# Nanobody edits against a DNA-binding protein from Paenibacillus

Target: MLSRNELPNNLTAKNIHDFTNIKLRTVYDLMNKSPERGGIPDVFKIGKPLYAPRESFLRWWDEQQEVGRLHKTS

Starting nanobody, numbered sequentially: QVQLQESGGGLVQAGGSLKLSCTASGLTDDNYILGWFRQIARKKREFVASIFLLNDSTNYLDSVKGRFIISRDDAKNTLYLQMNSLKPEDTAVYYCAARRRVYSGGRYVVSDYWGQGTQVTVSS

All structures were computed rather than measured, as was every verdict on whether an edit strengthened, weakened or maintained binding.

## Round 1: p.Asn31Arg

Binder Asn31, in CDR1, lay against target Gly38 and hydrogen-bonded to its backbone. Replacing it with arginine gave a predicted loss, and the starting sequence remained the working design. The variant could not be placed reliably on the target. A long cation may have been a poor substitute for a short amide near a loop carrying target Lys33 and Arg37.

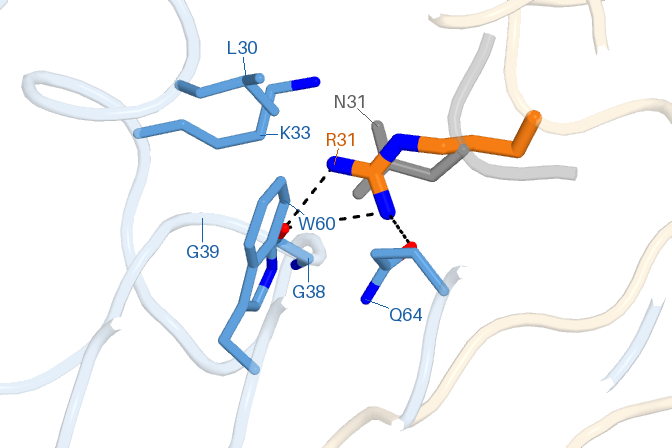
The p.Asn31Arg site near target Lys33 and Gly38, with the old side chain in gray, the new one in orange and target residues in blue. Only one of the repeated predictions is pictured each time, with dashes for its possible hydrogen bonds; only those that persist from model to model count as bonds in the text.

## Round 2: p.Arg99Ile, p.Ser104Arg and p.Asp112Glu

In CDR3, binder Arg99 hydrogen-bonded to the backbone of target Glu66 and Arg69 and leaned on Arg69 and Leu70. Binder Ser104 grazed target Glu36, and binder Asp112 met target Leu70.

Together the edits produced a large predicted gain and were carried forward. Ile99 rested on target Val67, Arg104 lay along target Glu36, and Glu112 just reached target Thr73. Trading a cation beside target Arg69 for a hydrophobic contact may have helped, although no edit could be credited individually.

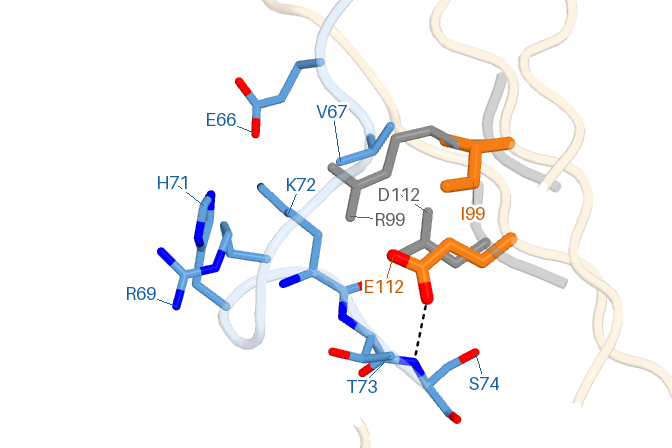
The p.Arg99Ile and p.Asp112Glu sites with target Glu66, Val67, Arg69 and Thr73.

## Round 3: p.Phe52Val

The ring of binder Phe52, in CDR2, covered target Trp61, Gln64 and Gln65. Shrinking it to valine led to a large predicted loss, so phenylalanine stayed. No dependable complex emerged. With its neighbours as they then stood, the smaller residue perhaps left this helical surface poorly covered.

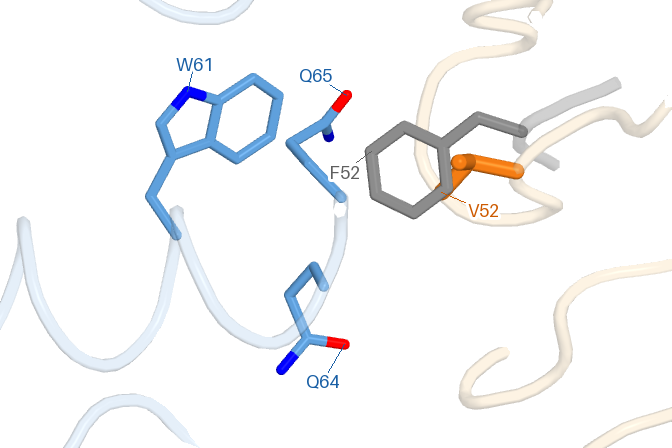
The p.Phe52Val site beside target Trp61, Gln64 and Gln65.

## Round 4: p.Ser50Thr, p.Phe52Lys and p.Tyr108Trp

Binder Ser50 brushed target Val67, binder Phe52 covered target Trp61, Gln64 and Gln65, and binder Tyr108, in CDR3, lay against target Arg59, Trp60 and Glu63.

The combination was rejected with a large predicted loss, and its binding arrangement was uncertain. Burying a lysine charge or fitting a larger ring against the helix could each have been costly, but the effects were not separated.

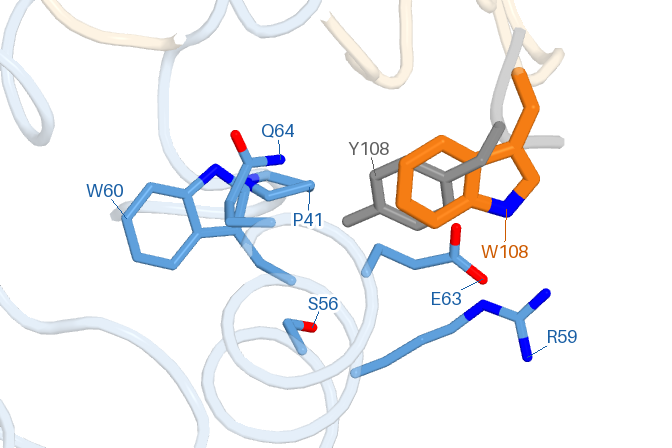
The p.Tyr108Trp site, overlaid on the earlier pose, with target Arg59, Trp60 and Glu63.

## Round 5: p.Ile33Lys, p.Asn55Ile and p.Glu112Leu

Binder Ile33, in CDR1, touched target Gln65 and Val67. In CDR2, binder Asn55 hydrogen-bonded to the backbone of target Thr20 and contacted Ile22, while binder Glu112 skimmed target Thr73.

A large predicted loss left the working design unchanged. Lys33 of the binder bonded to the backbone of target Gln64 and still met Val67, Ile55 kept only the target Ile22 contact, and Leu112 grazed target Leu70. The whole binder shifted, rearranging the CDR1 salt bridges and losing the bond from Asn31 to target Gly38. The new interactions apparently did not repay those surrendered.

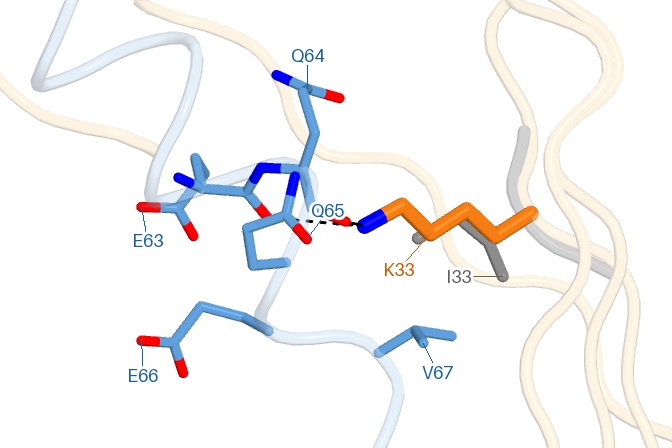
The p.Ile33Lys site near target Gln64, Gln65 and Val67, with the old binder overlaid on the new pose.

## Round 6: p.Asn31Ser, p.Ile33Tyr and p.Val110Ile

Binder Asn31 bonded to the backbone of target Gly38, binder Ile33 met target Gln65 and Val67, and binder Val110, in CDR3, had no consistent partner.

This set also brought a large predicted loss and was dropped. The model found no convincing placement. Serine may have been too short for the backbone bond, or tyrosine too bulky beside target Val67.

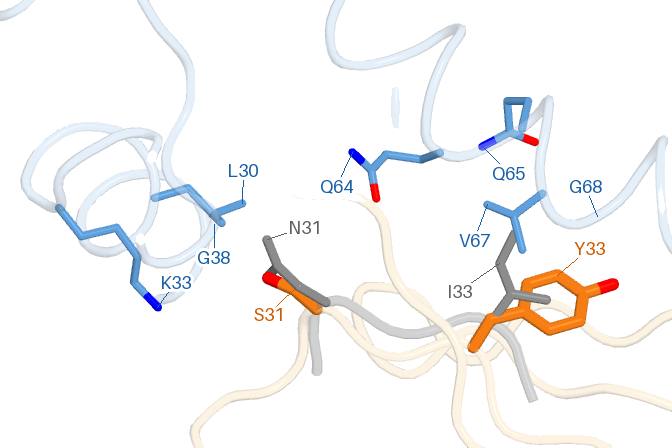
The p.Ile33Tyr and p.Asn31Ser sites with target Gly38, Gln65 and Val67.

## Round 7: p.Ser111Thr

Binder Ser111, in CDR3, made no lasting contact with the target. Predicted binding was essentially unchanged with threonine, which was not adopted. It likewise stayed clear of the target, so its extra methyl group presumably had little to affect.

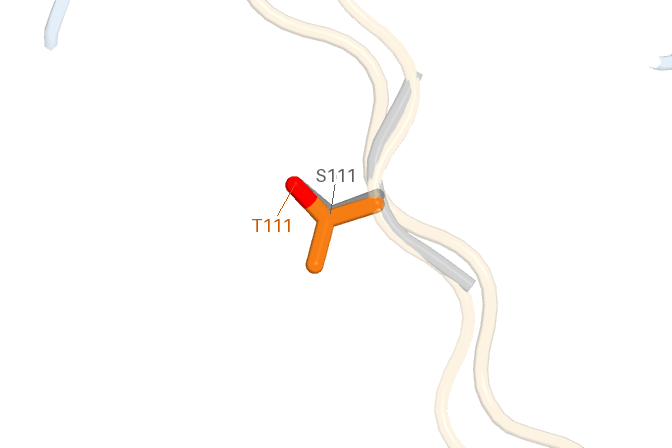
The p.Ser111Thr site, with no target residue close enough to be drawn.

## Round 8: p.Ile33Val

This edit removed one carbon from binder Ile33, which lay against target Gln65 and Val67. The result was a predicted gain, and the variant became the working design.

Valine kept both contacts. Elsewhere, binder Ile99 left target Val67 and binder Arg101 approached the like-charged target Arg69, neither an obvious benefit. The contacts did not explain the gain, though a smaller side chain may have seated more comfortably.

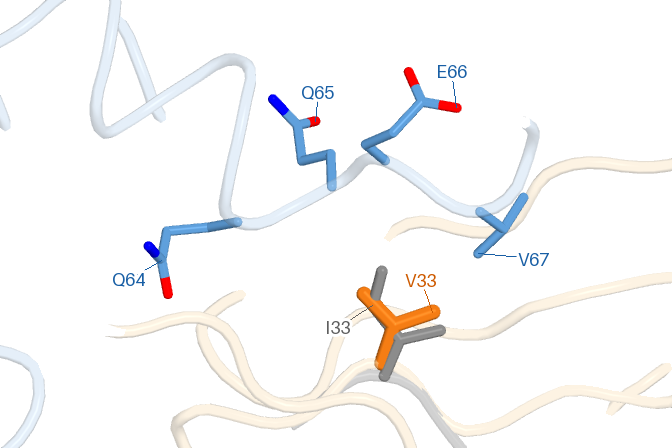
The p.Ile33Val site beside target Gln65 and Val67.

## Round 9: p.Tyr103Met

Binder Tyr103, in CDR3, rested on target Pro35 and Pro41 and shared a backbone hydrogen bond with target Glu36. Methionine gave neither a predicted gain nor a loss, and tyrosine was retained.

Met103 reached both prolines, and the backbone bond moved to target Pro35. Binder Asn31 gained contact with target Gly38, while binder Arg104 left target Glu36. A flexible nonpolar chain seemed able to stand in for the ring.

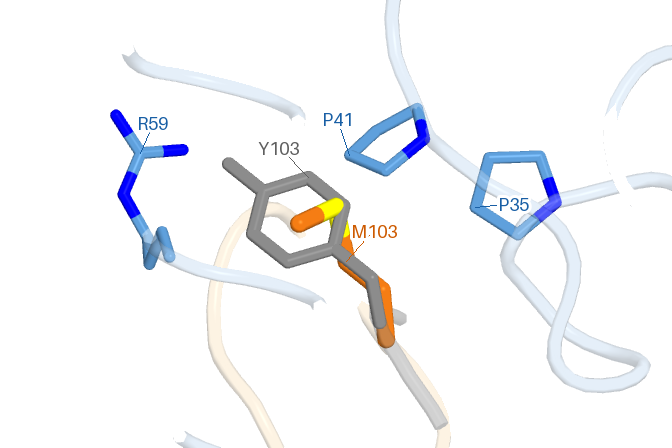
The p.Tyr103Met site with target Pro35, Pro41 and Arg59.

## Round 10: p.Arg104Ala

Binder Arg104 lay along target Glu36 without forming a salt bridge. Truncation to alanine left predicted binding about level, and the working design stood. Ala104 made only glancing contact with that glutamate, suggesting that arginine contributed little and was probably not the source of the gain in round 2.

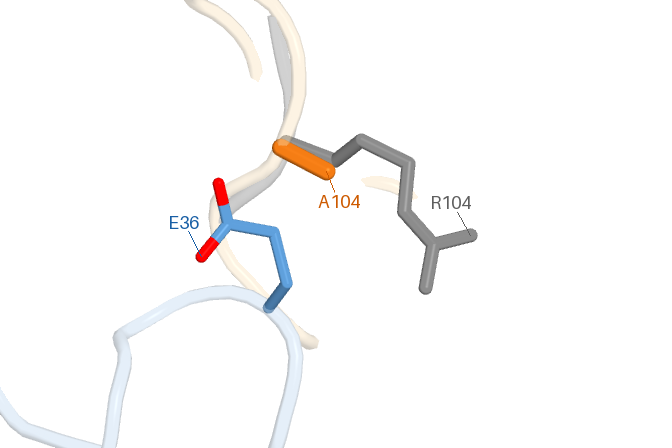
The p.Arg104Ala site beside target Glu36.

## Round 11: p.Asp29Asn, p.Arg101Asp and p.Tyr108Asn

Binder Asp29, in CDR1, formed a salt bridge with target Lys33. Binder Arg101, in CDR3, formed one with target Glu63, hydrogen-bonded to Gln64 and the Glu66 backbone, and sat near Arg69. Binder Tyr108 covered target Arg59, Trp60 and Glu63.

The predicted loss was large, and none of the edits was kept. No trustworthy complex was obtained. The set removed both salt bridges and an aromatic ring and put an acid near two target glutamates, any of which could have contributed.

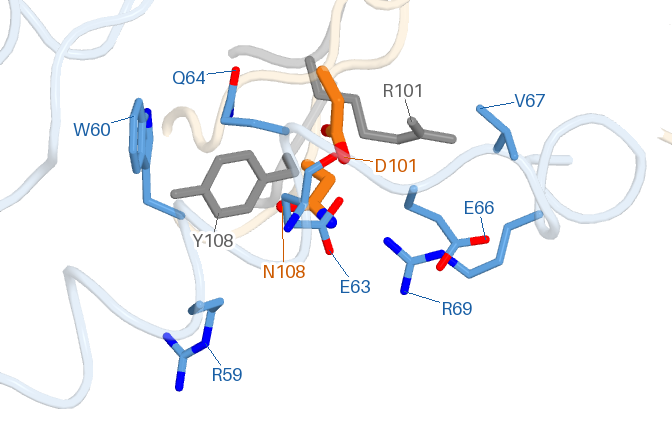
The p.Arg101Asp and p.Tyr108Asn sites, overlaid on the earlier pose, with target Trp60, Glu63 and Glu66.

## Round 12: p.Asn55Ser and p.Tyr108Arg

Binder Asn55 bonded to the backbone of target Thr20 and touched Ile22, while binder Tyr108 lay over target Arg59, Trp60 and Glu63. Changing both caused a large predicted loss, and the pair was discarded. The binder's position was unresolved. Serine's shorter reach, the missing ring, or both may have been responsible.

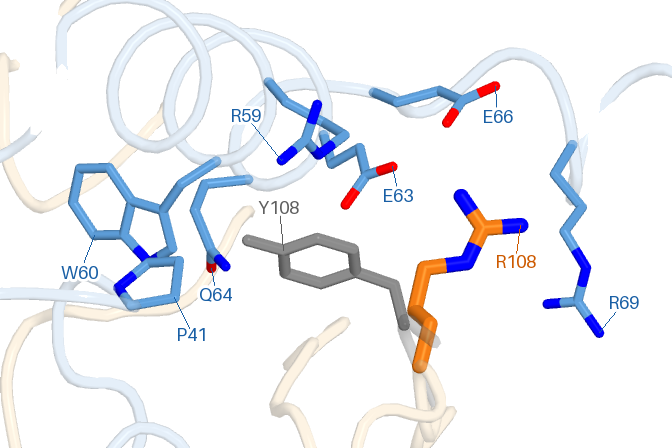
The p.Tyr108Arg site with target Arg59, Trp60, Glu63 and Glu66.

## Round 13: p.Tyr108Arg

Here arginine alone replaced binder Tyr108 at its site on target Arg59, Trp60 and Glu63. It too was rejected with a large predicted loss.

Arg108 formed salt bridges with target Glu63 and Glu66 but abandoned Arg59 and Trp60. Binder Arg101 lost its own bridge to target Glu63, and binder Tyr103 gained hydrogen bonds but left target Pro41. The new charge probably competed with Arg101 while sacrificing aromatic packing. This edit could by itself have accounted for round 12.

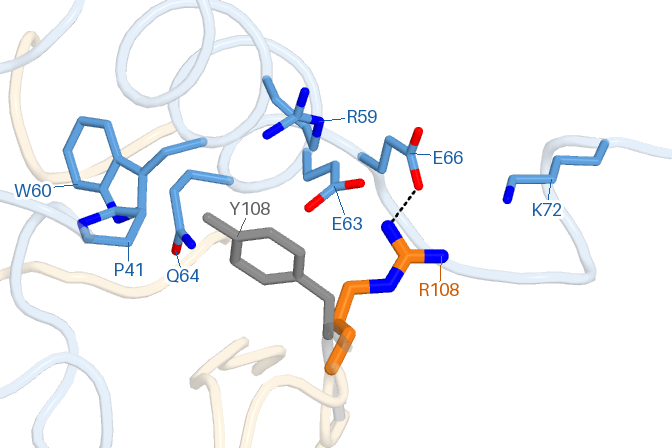
The p.Tyr108Arg site among target Trp60, Glu63, Glu66 and Lys72.

## Round 14: p.Val33Ile, p.Ile99Val and p.Ser111Thr

Binder Val33 touched target Gln65 and Val67, binder Ile99 now touched target Leu70, and binder Ser111 had no steady partner. A predicted loss followed, and the edits were set aside.

Ile33 contacted only target Gln65, and neither Val99 nor Thr111 engaged the target consistently. Since threonine had been neutral alone, the likelier causes were undoing round 8 and shortening residue 99.

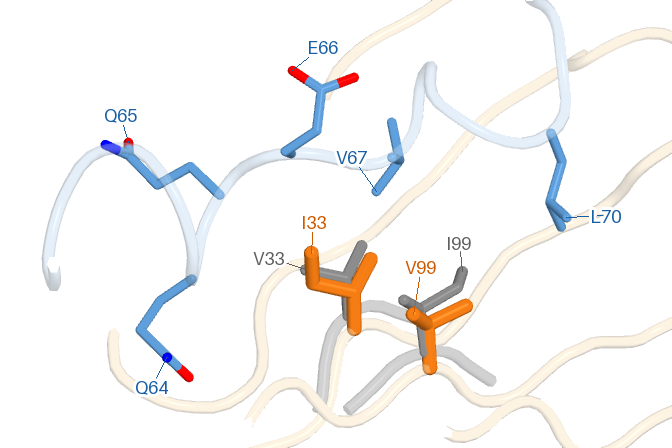
The p.Val33Ile and p.Ile99Val sites with target Gln65, Val67 and Leu70.

## Round 15: p.Asn55Ile, p.Ile99Met and p.Val102Trp

Binder Asn55 engaged the target Thr20 backbone and Ile22. In CDR3, binder Ile99 met target Leu70 and binder Val102 met target Glu36.

The working design stayed as it was after a large predicted loss. The variant had no well-defined binding mode. Isoleucine's side chain could not supply the hydrogen bond at position 55, and tryptophan may have crowded the target loop, but blame could not be assigned.

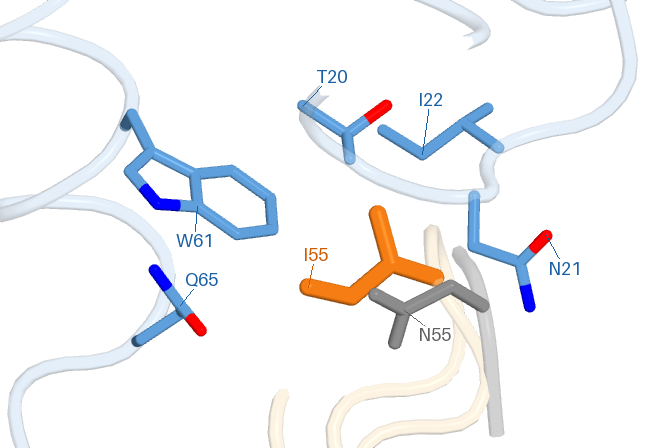
The p.Asn55Ile site, overlaid on the earlier pose, with target Thr20, Asn21, Ile22 and Trp61.

## Round 16: p.Phe52Val and p.Arg104Ser

Binder Phe52 covered target Trp61, Gln64 and Gln65, and binder Arg104 lay along target Glu36. The pair yielded a predicted gain and entered the working design.

Val52 touched only target Gln65, and Ser104 skimmed target Glu36. Binder Leu54 left target Leu30 and took up the contacts with Trp61 and Gln64. Framework Phe47 of the binder reached target His71, while binder Val102 left target Glu36.

The same valine had produced a large predicted loss in round 3, alongside binder Ile33 and Arg104. With Val33 and Ser104 present, the binder may have been freer to repack around it, although neither edit was isolated in this background.

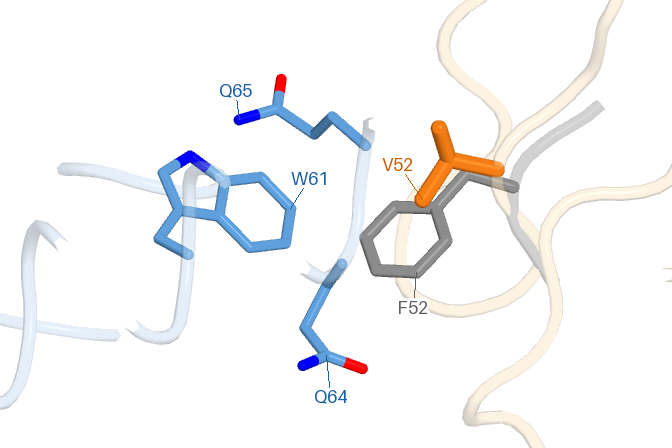
The p.Phe52Val site with target Trp61, Gln64 and Gln65.

## Round 17: p.Ile99Trp and p.Tyr103Leu

Binder Ile99 was back against target Val67, and binder Tyr103 rested on target Pro35 and Pro41, with a backbone bond to Glu36. These replacements incurred a large predicted loss and were not kept. No credible arrangement was modelled. Given the earlier tolerance of methionine at 103, an oversized tryptophan at 99 was a plausible cause, though branched leucine might also have fitted poorly.

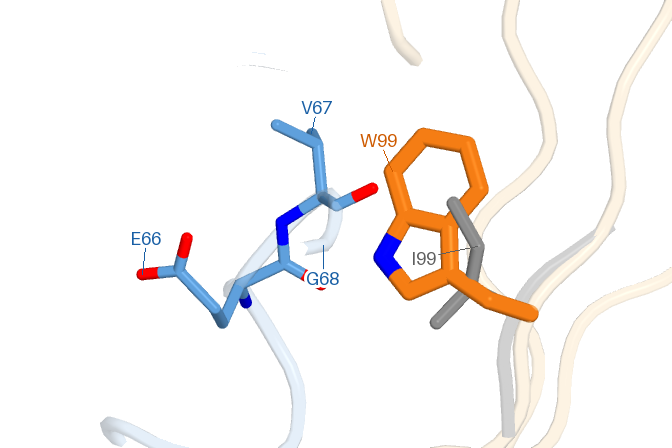
The p.Ile99Trp site, overlaid on the earlier pose, with target Glu66, Val67 and Gly68.

## Round 18: p.Asn55Thr

Binder Asn55 hydrogen-bonded to the backbone of target Thr20 and now contacted Asn21, Ile22 and Trp61. Threonine came with a large predicted loss, so asparagine remained.

Thr55 kept target Ile22 and Trp61 but lost Asn21 and the hydrogen bond, and binder Leu54 withdrew from target Trp61 and Gln64. The amide probably anchored CDR2, consistent with the predicted losses whenever serine or isoleucine occupied this position.

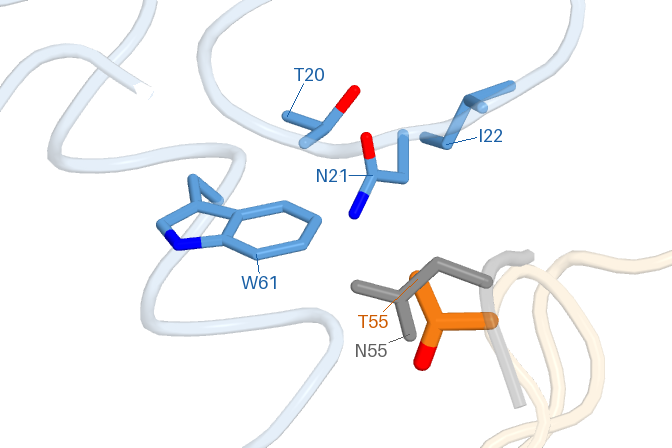
The p.Asn55Thr site with target Thr20, Asn21, Ile22 and Trp61.

## The final design and the target's preferences

The best design overall came from round 16: QVQLQESGGGLVQAGGSLKLSCTASGLTDDNYVLGWFRQIARKKREFVASIVLLNDSTNYLDSVKGRFIISRDDAKNTLYLQMNSLKPEDTAVYYCAAIRRVYSGGRYVVSEYWGQGTQVTVSS

It carried p.Ile33Val, p.Phe52Val, p.Arg99Ile and p.Asp112Glu, with position 104 restored to serine. It showed a large predicted gain over the start and a confidently modelled interface.

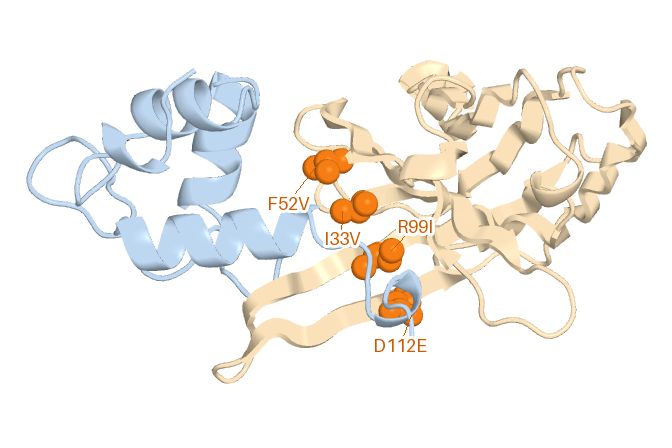
The final complex, with the target in pale blue, the binder in pale orange and side chains differing from the start as orange spheres.

The predictions favored compact hydrophobic binder residues around target Gln65 and Val67: valine at 33, isoleucine at 99 and, only in the later background, valine at 52. Binder Leu54 and Tyr108 covered the region of target Trp60, while framework Phe37, Phe47 and Trp114 met target Val67, Leu70 and His71. Binder position 103 accepted tyrosine or methionine against the target prolines, and positions 104 and 111 tolerated the small residues tried.

The favored polar anchors were binder Asn55 and Asn31, bonded to the backbone of target Thr20 and Gly38. Salt bridges from binder Asp29 to target Lys33 and from binder Arg101 to target Glu63 also persisted, although neither was tested alone.

Single edits argued against arginine at binder positions 31 and 108 and threonine at 55. Less certainly, combined edits disfavored lysine at 33 or 52 and large aromatic residues at 33, 99 or 102. Overall, the predictions favored close nonpolar packing and preserved backbone hydrogen bonds over added bulk or positive charge.